The target is a bacterial BON domain-containing protein: MGGYGNRCSPWSASRPTGAIEVLVEGGVVTLSGEVESYAHKALAGVLSWWRRGTRNVVNKLSVEHVMDDPDGEMTDALRMVLEKDRLVNSAQIRAHCRDFTAILDGLVKNVTEKSLAEADAWYLFGVNEVNNRLKVLE

The starting design is an 85-residue minibinder with three helices: RRRRGGKLSRAEFLAEMSLAGQRKIQEGPEFIRENKIEISEEDLAEAISEILEAYDRVSEERTEDAVDEFADKIDEVVESFREAQ

The predicted pose of the binder on its target:
């Protein structure tokens, strides 16, 4: 039972529970292992598309849940991101996160704003899914 | 000079990282595509590992300055692909 302090500190900071594995085969990037947060999982998934040959990303990273109120924290972050996007009028958007899904409700003036709002939601650290329910005004 | 904003709340940190990551993600892939940079499977795996390690450091500090340093790390990784050509 000894030696526990030396073994845990550096590993915990960099790779808390295990190594992630990145497998690229025929244009499919498979991510596996354990990470501390949904932000790690989301970041790894997005970076996998940087390679031009990527056709699909299979994100099997397991998340050790460390947030006390992820729905609330992600909801606040999503709203901050949307408010800062000058190309999207967020005044008529009601954005929420539930179970790592970003949900966009409300009104936008055109299809471009609908797509931009969805892109903002996809880049939210921690997000697994985006449910875009925005209606386009005519 | 004071570290910008002190330690961010978790929500503020997620928002700042999303903005920094979104910006760099949009710029990085476009730069790679425009310059016809080939990223090998090994380079991709290494880049993911390096950026996740950088994220560990910035998530522990959670300051605006640390977020800027994380964004700079993304630029460094992209430039390393260019140098490998």

Structures and binding outcomes here are all computed predictions, with nothing measured.

The binder's first helix runs from the target's Glu73, Ala77 and Met80, past Leu124 and Phe125, to Trp50. Along the way, binder Ser18 hydrogen-bonds to the backbone of target Phe125, and binder Glu16 forms a salt bridge with target Lys84. The second helix lays Leu44, Ile48, Ile51, Leu52 and Tyr55 across the target's helix spanning Ala39 to Trp50 and the neighbouring strand. The third reaches target Trp50 through Ile74, Val78 and Phe81.

Each mutant is built on, and compared with, the best design so far, called the incumbent. All mutations are in the binder.

## Mutant 1: M17L, L44T

This pair is predicted to bind worse than the starting design. In helix 1, Leu17 rests on target Phe125 as methionine did. In helix 2, Leu44 lay against target Ser48 and Arg51, whereas the shorter threonine only grazes them and Leu47. Binder Ile39 also loses its backbone hydrogen bond to Arg51. Thinner packing at 44 is a plausible cause, though neither mutation is tested alone.

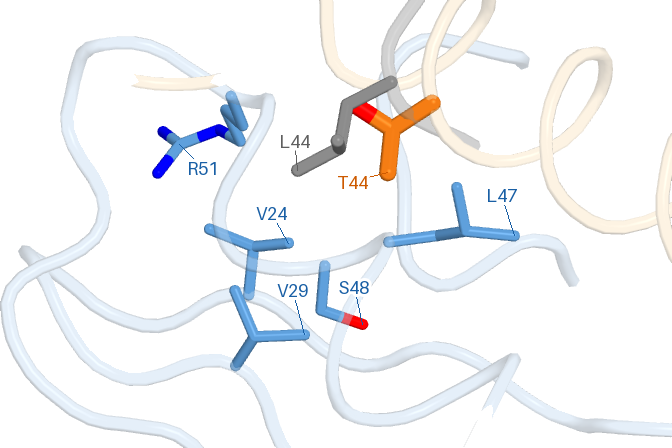
L44T near target Leu47, Ser48 and Arg51, with the old side chain in gray, the new one in orange and target residues in blue. The close-ups each come from a single predicted structure, whose polar contacts are dashed; only those that persist from model to model count as bonds in the text.

## Mutant 2: Y55D

Predicted binding is far worse, and no reliable pose emerges. Tyr55, in helix 2, covered target Ala39, His40, Leu43 and Phe125. Aspartate removes the ring and brings a charge to a mostly nonpolar patch, which probably costs the binder an anchor.

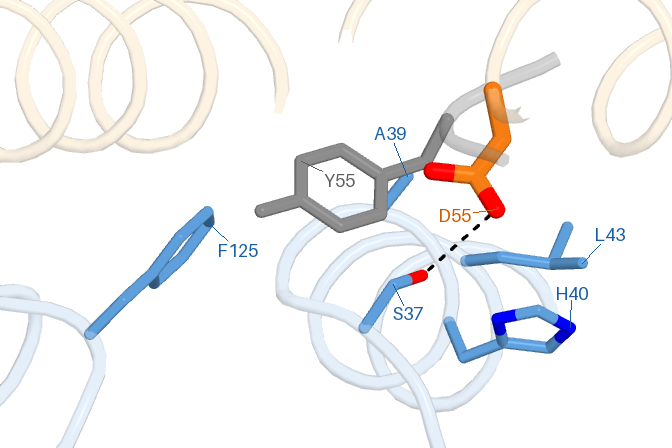
Y55D with target Ala39, His40, Leu43 and Phe125.

## Mutant 3: P29R

The mutant is predicted to bind better and becomes the incumbent. Pro29, in helix 1, touched only target Trp50, while arginine lies against both Trp49 and Trp50. Its long chain and flat, charged tip suit aromatic rings, which may explain the gain. Binder Gln22 also picks up a hydrogen bond to the backbone of target Tyr123.

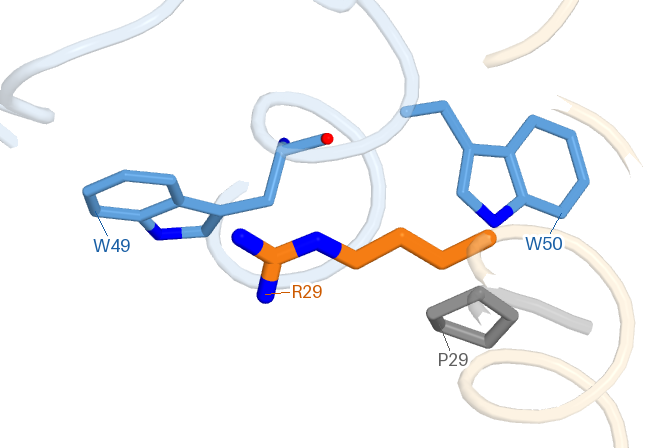
P29R with target Trp49 and Trp50.

## Mutant 4: I25F, L44Q

Together these are predicted to bind far worse. Ile25, in helix 1, sat against target Val46, Leu47 and Trp50, with a backbone hydrogen bond to Trp50. Phenylalanine reaches Leu43 and Phe125 as well but loses that bond. Gln44 keeps target Arg51 and hydrogen-bonds to Thr54 and the Ser48 backbone, while binder Arg29 slips off Trp49. The ring may crowd its site, or glutamine may be a poor substitute for a nonpolar side chain.

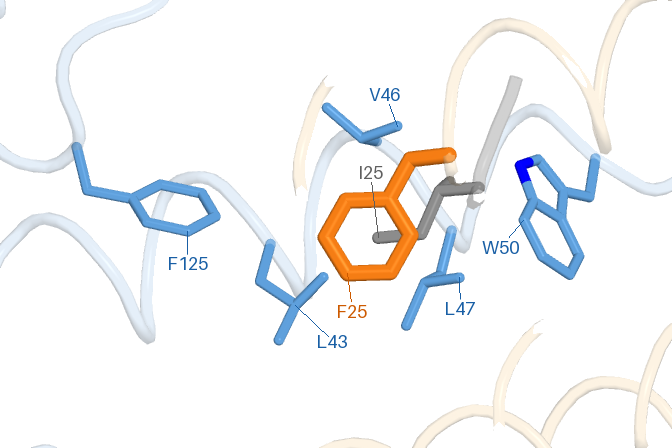
I25F with target Leu43, Val46, Leu47, Trp50 and Phe125.

## Mutant 5: A11L, E42R, F70T

The prediction is for worse binding. Ala11 fitted against target Glu73, Asp76 and Ala77, and leucine keeps only the last two. Nearby, binder Leu14 loses target Met74 and Leu124, as though the larger neighbour displaces helix 1. Thr70 gives up the contact that Phe70, in helix 3, made with target Leu43. Glu42 brushed target Arg7, and its replacement finds no lasting partner. The individual effects cannot be separated.

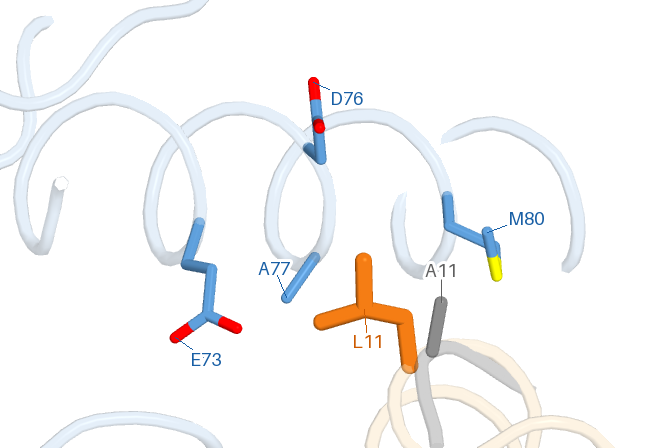
A11L with target Glu73, Asp76, Ala77 and Met80.

## Mutant 6: L14S, R29L, E42D

This combination is also predicted to bind worse. Leu14 nestled among target Met74, Ala77, Leu124 and Phe125, but the small, polar serine only skims Ala77 and Leu124. Leu29 retains target Trp50 without Trp49, and Asp42 loses a marginal contact with target Arg7. Reduced coverage of the two hydrophobic sites is the likely cost.

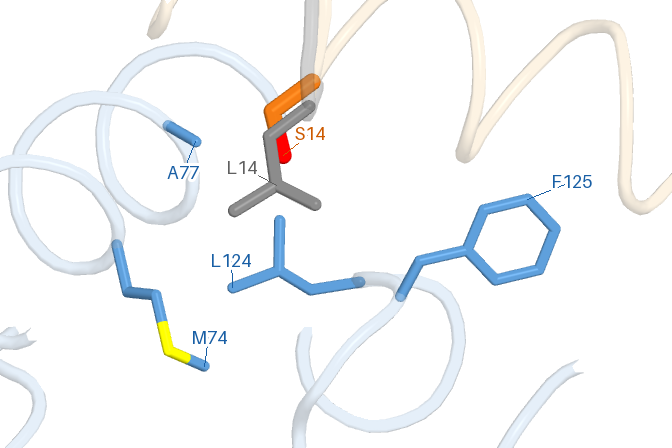
L14S with target Met74, Ala77, Leu124 and Phe125.

## Mutant 7: L19I, E38K

Better binding is predicted, so both mutations join Arg29 in the incumbent. Ile19, in helix 1, meets target Val81 and Lys84 just as leucine did. In the binder's loop, Lys38 gives up the salt bridge from Glu38 to target Arg52 and makes no stable contact. Small gains elsewhere, including binder Ala11 against target Met80, come with small losses. The contacts do not explain the improvement.

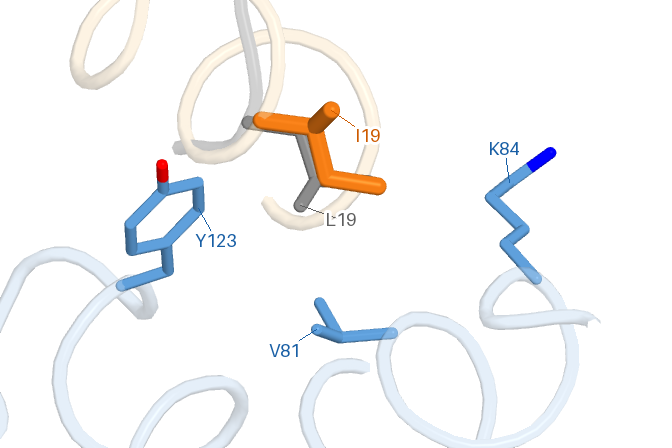
L19I with target Val81, Lys84 and Tyr123.

## Mutant 8: S49Q

Predicted binding is essentially unchanged, and the incumbent stays. Ser49, in helix 2, grazed target Trp11, while the longer glutamine reaches target Ala19. This position appears to be peripheral.

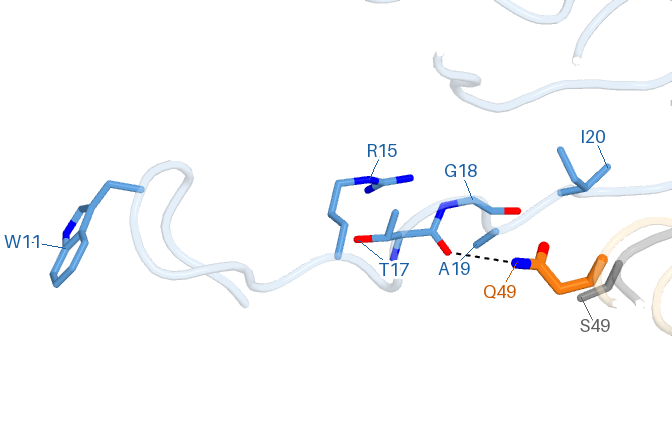
S49Q with target Trp11, Ala19 and Ile20.

## Mutant 9: S18N, F70Y

The double mutant is predicted to bind far worse. Ser18 tucked against target Leu124 and Phe125 and hydrogen-bonded to the Phe125 backbone. Asparagine bonds to the backbones of Tyr123 and Leu124 instead, and binder Leu14 and Ala15 lose contacts with target Leu124 and Ala77, respectively. Tyr70 hardly reaches target Leu43. Position 18 may have room only for a small side chain, though the tyrosine could share the blame.

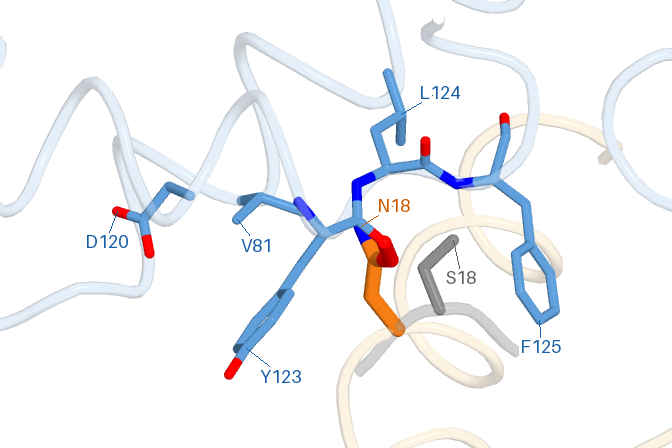
S18N with target Tyr123, Leu124 and Phe125.

## Mutant 10: S18Y, R33W, I48F

These three larger rings give a design predicted to bind far worse. Tyr18 leaves target Phe125 for Val81, Tyr123 and a hydrogen bond to Asp120. Trp33 trades a backbone hydrogen bond with target Arg52 for bonds to the Trp49 and Trp50 backbones, and lies along Arg51 to Gly53. Phe48 adds target Ile20, Val22 and Leu31 to the Ala44 and Leu47 that isoleucine touched. Binder Leu14 and Ala15 lose the same contacts as with Asn18, again suggesting, without isolating, crowding at 18.

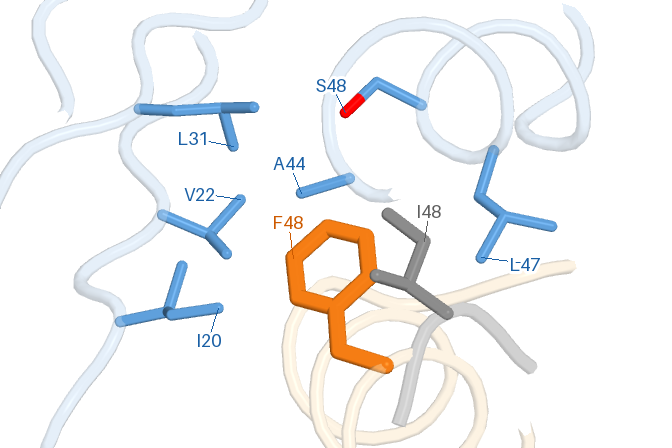
I48F with target Ile20, Val22, Leu31, Ala44 and Leu47.

## Mutant 11: I19T, L44Y, V78A

Binding is predicted to be far worse. Thr19 holds target Val81 but loses Lys84. Tyr44 leaves target Arg51, leans on Val22, Leu47 and Ser48, and hydrogen-bonds to Ser48. Ala78, in helix 3, still touches target Trp50, with less surface than valine offered. Lost nonpolar bulk at 19 and 78, or an awkward fit at 44, could each contribute.

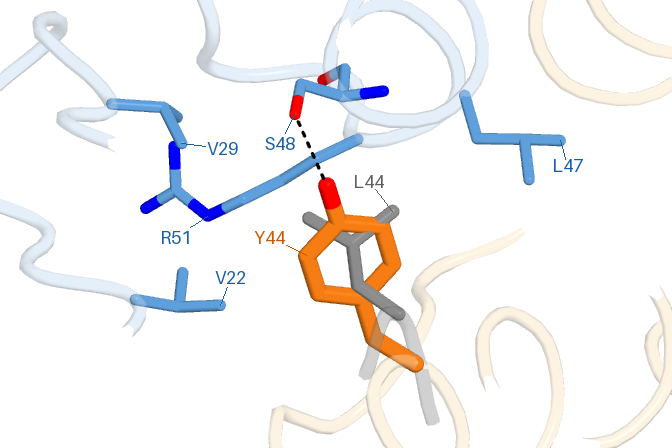
L44Y with target Val22, Leu47, Ser48 and Arg51.

## Mutant 12: R33F, E46S, E64L

This mutant is predicted to bind better, and all three mutations are carried forward. Phe33, in helix 1, keeps the backbone hydrogen bond to target Arg52 and adds packing against Arg51 and Arg52. A ring suits arginines, and it removes a positive charge from beside them. Binder Arg29 gains a hydrogen bond to the target's Trp49 backbone, and Leu44 reaches target Val29. Positions 46 and 64 make no lasting target contact before or after, so Phe33 is the likeliest contributor, although it is not tested alone.

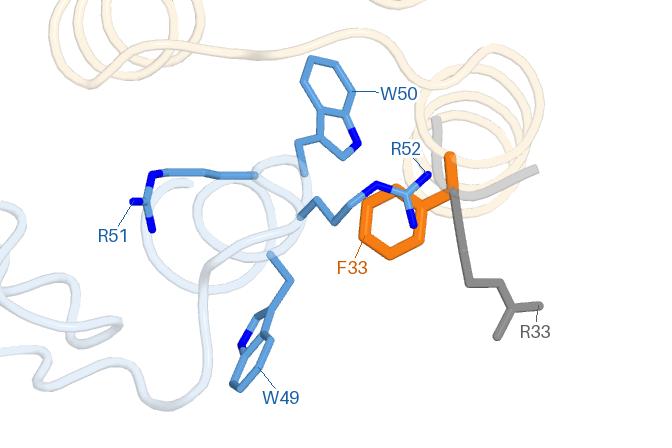
R33F with target Trp49, Trp50, Arg51 and Arg52.

## Mutant 13: E16K

The charge reversal is predicted to bind worse. Glu16, in helix 1, formed a salt bridge with target Lys84, and lysine puts two positive charges close together. Replacing attraction with repulsion most likely accounts for the loss.

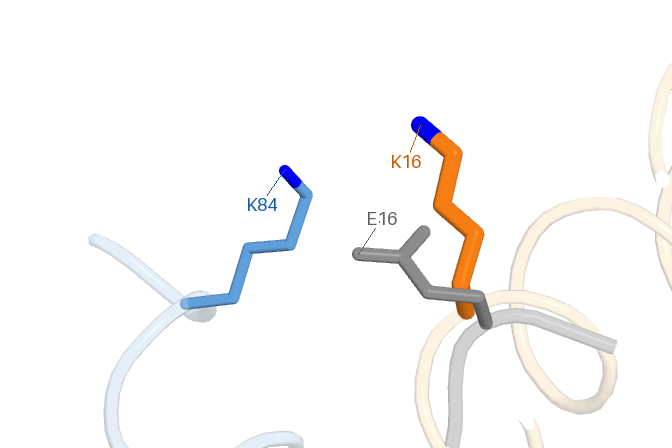
E16K with target Lys84.

## Mutant 14: Y55F, D56E

Though conservative, this pair is predicted to bind worse. Phe55 keeps target Ala39, His40 and Leu43 but, lacking the hydroxyl, no longer reaches Phe125. Glu56 loses the hydrogen bond and packing that aspartate had with target His40, while remaining near the like-charged Glu36. Exact side-chain reach seems to matter in this part of helix 2, at one position or both.

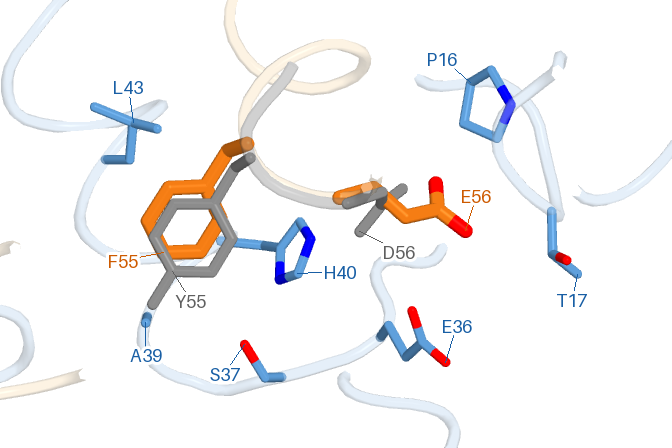
Y55F and D56E with target Glu36, Ala39, His40 and Leu43.

## Mutant 15: A84L

The mutant is predicted to bind about as well as the incumbent, which is retained. Neither alanine nor leucine at this helix 3 position makes steady contact with the target, so the added bulk has no evident partner.

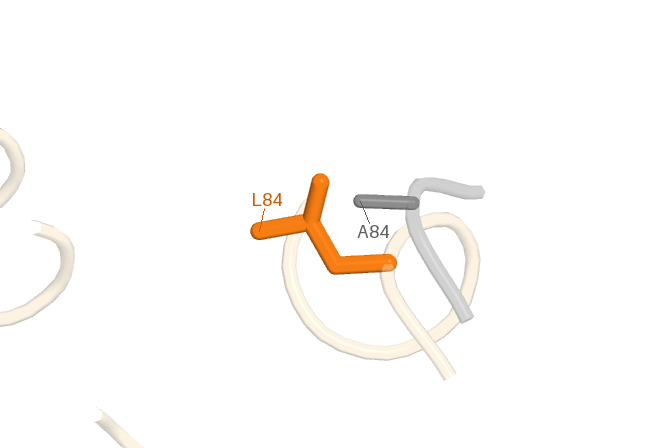
A84L, with no target residue near enough to be drawn.

## Mutant 16: I25A, F31E, S49Q

Far worse binding is predicted, and the pose is too uncertain for new contacts to be read. Alanine removes most of the side chain with which Ile25 covered target Val46, Leu47 and Trp50. Phe31 had no stable target contact, but a charge there could disturb the binder's own fold. S49Q alone made little difference earlier, so suspicion falls on the other two mutations.

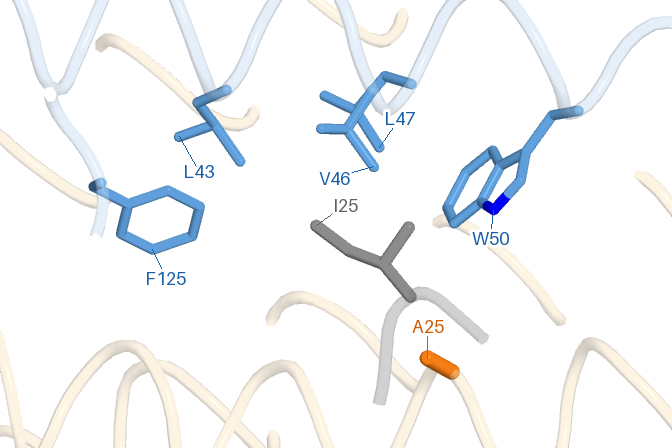
I25A laid onto the incumbent's pose, with target Val46, Leu47 and Trp50.

## Mutant 17: E41I

Predicted binding stays about level, and the mutation is not kept. Glu41 and isoleucine both rest on target Val24 from helix 2. A nonpolar partner might seem to suit valine, but it adds no new contact, and binder Leu44 and Ile51 lose target Val29 and Leu43, respectively.

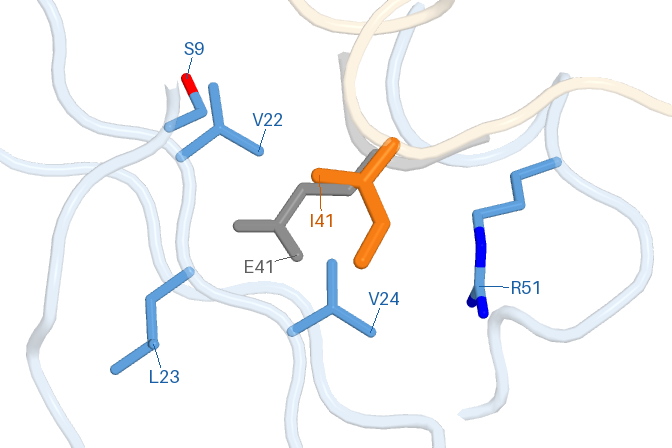
E41I with target Val22, Leu23 and Val24.

## The final design

The best design overall is mutant 12, carrying L19I, P29R, R33F, E38K, E46S and E64L: RRRRGGKLSRAEFLAEMSIAGQRKIQEGREFIFENKIKISEEDLASAISEILEAYDRVSEERTLDAVDEFADKIDEVVESFREAQ

It is predicted to bind far better than the starting design, and its interface is modelled with confidence.

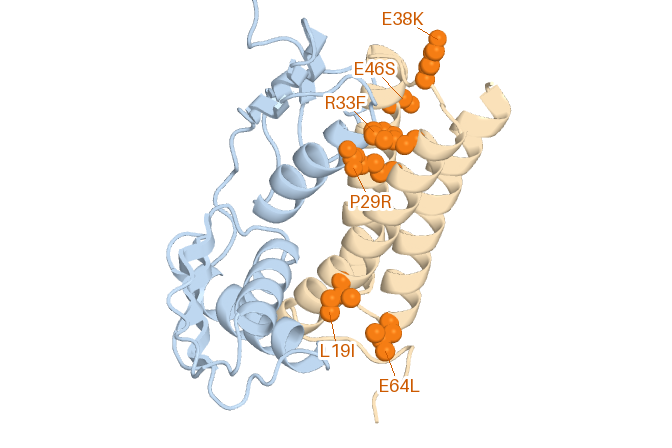
The final complex, with the target in pale blue, the binder in pale orange and side chains that differ from the start as orange spheres.

## What this target wants

The predictions favor a binder that surrounds target Trp50 with nonpolar side chains, here Ile25, Ile32, Ile39, Ile51, Ile74, Val78 and Phe81. They favor arginine at binder position 29, spanning both target tryptophans, and more tentatively phenylalanine at 33 beside target Arg51 and Arg52.

Along helix 2, the preferred surface has medium aliphatic side chains at 44, 48, 51 and 52, followed by Tyr55 over target Leu43 and Phe125, and Asp56 bonded to target His40. Phe70 supports this patch from helix 3. In helix 1, the predictions favor small residues at 11 and 18, with Ser18 bonding to the target backbone, aliphatic ones at 14 and 19, and an acid at 16 opposite target Lys84.

They argue most directly against aspartate at 55 and a positive charge at 16. Enlarging position 18, resizing 25 and replacing Leu44 also look unwise, though these were only tried alongside other mutations. Extra contacts from bulkier side chains are no guarantee of better predicted binding, and the substitutions tried alone at 41, 49 and 84 make little difference.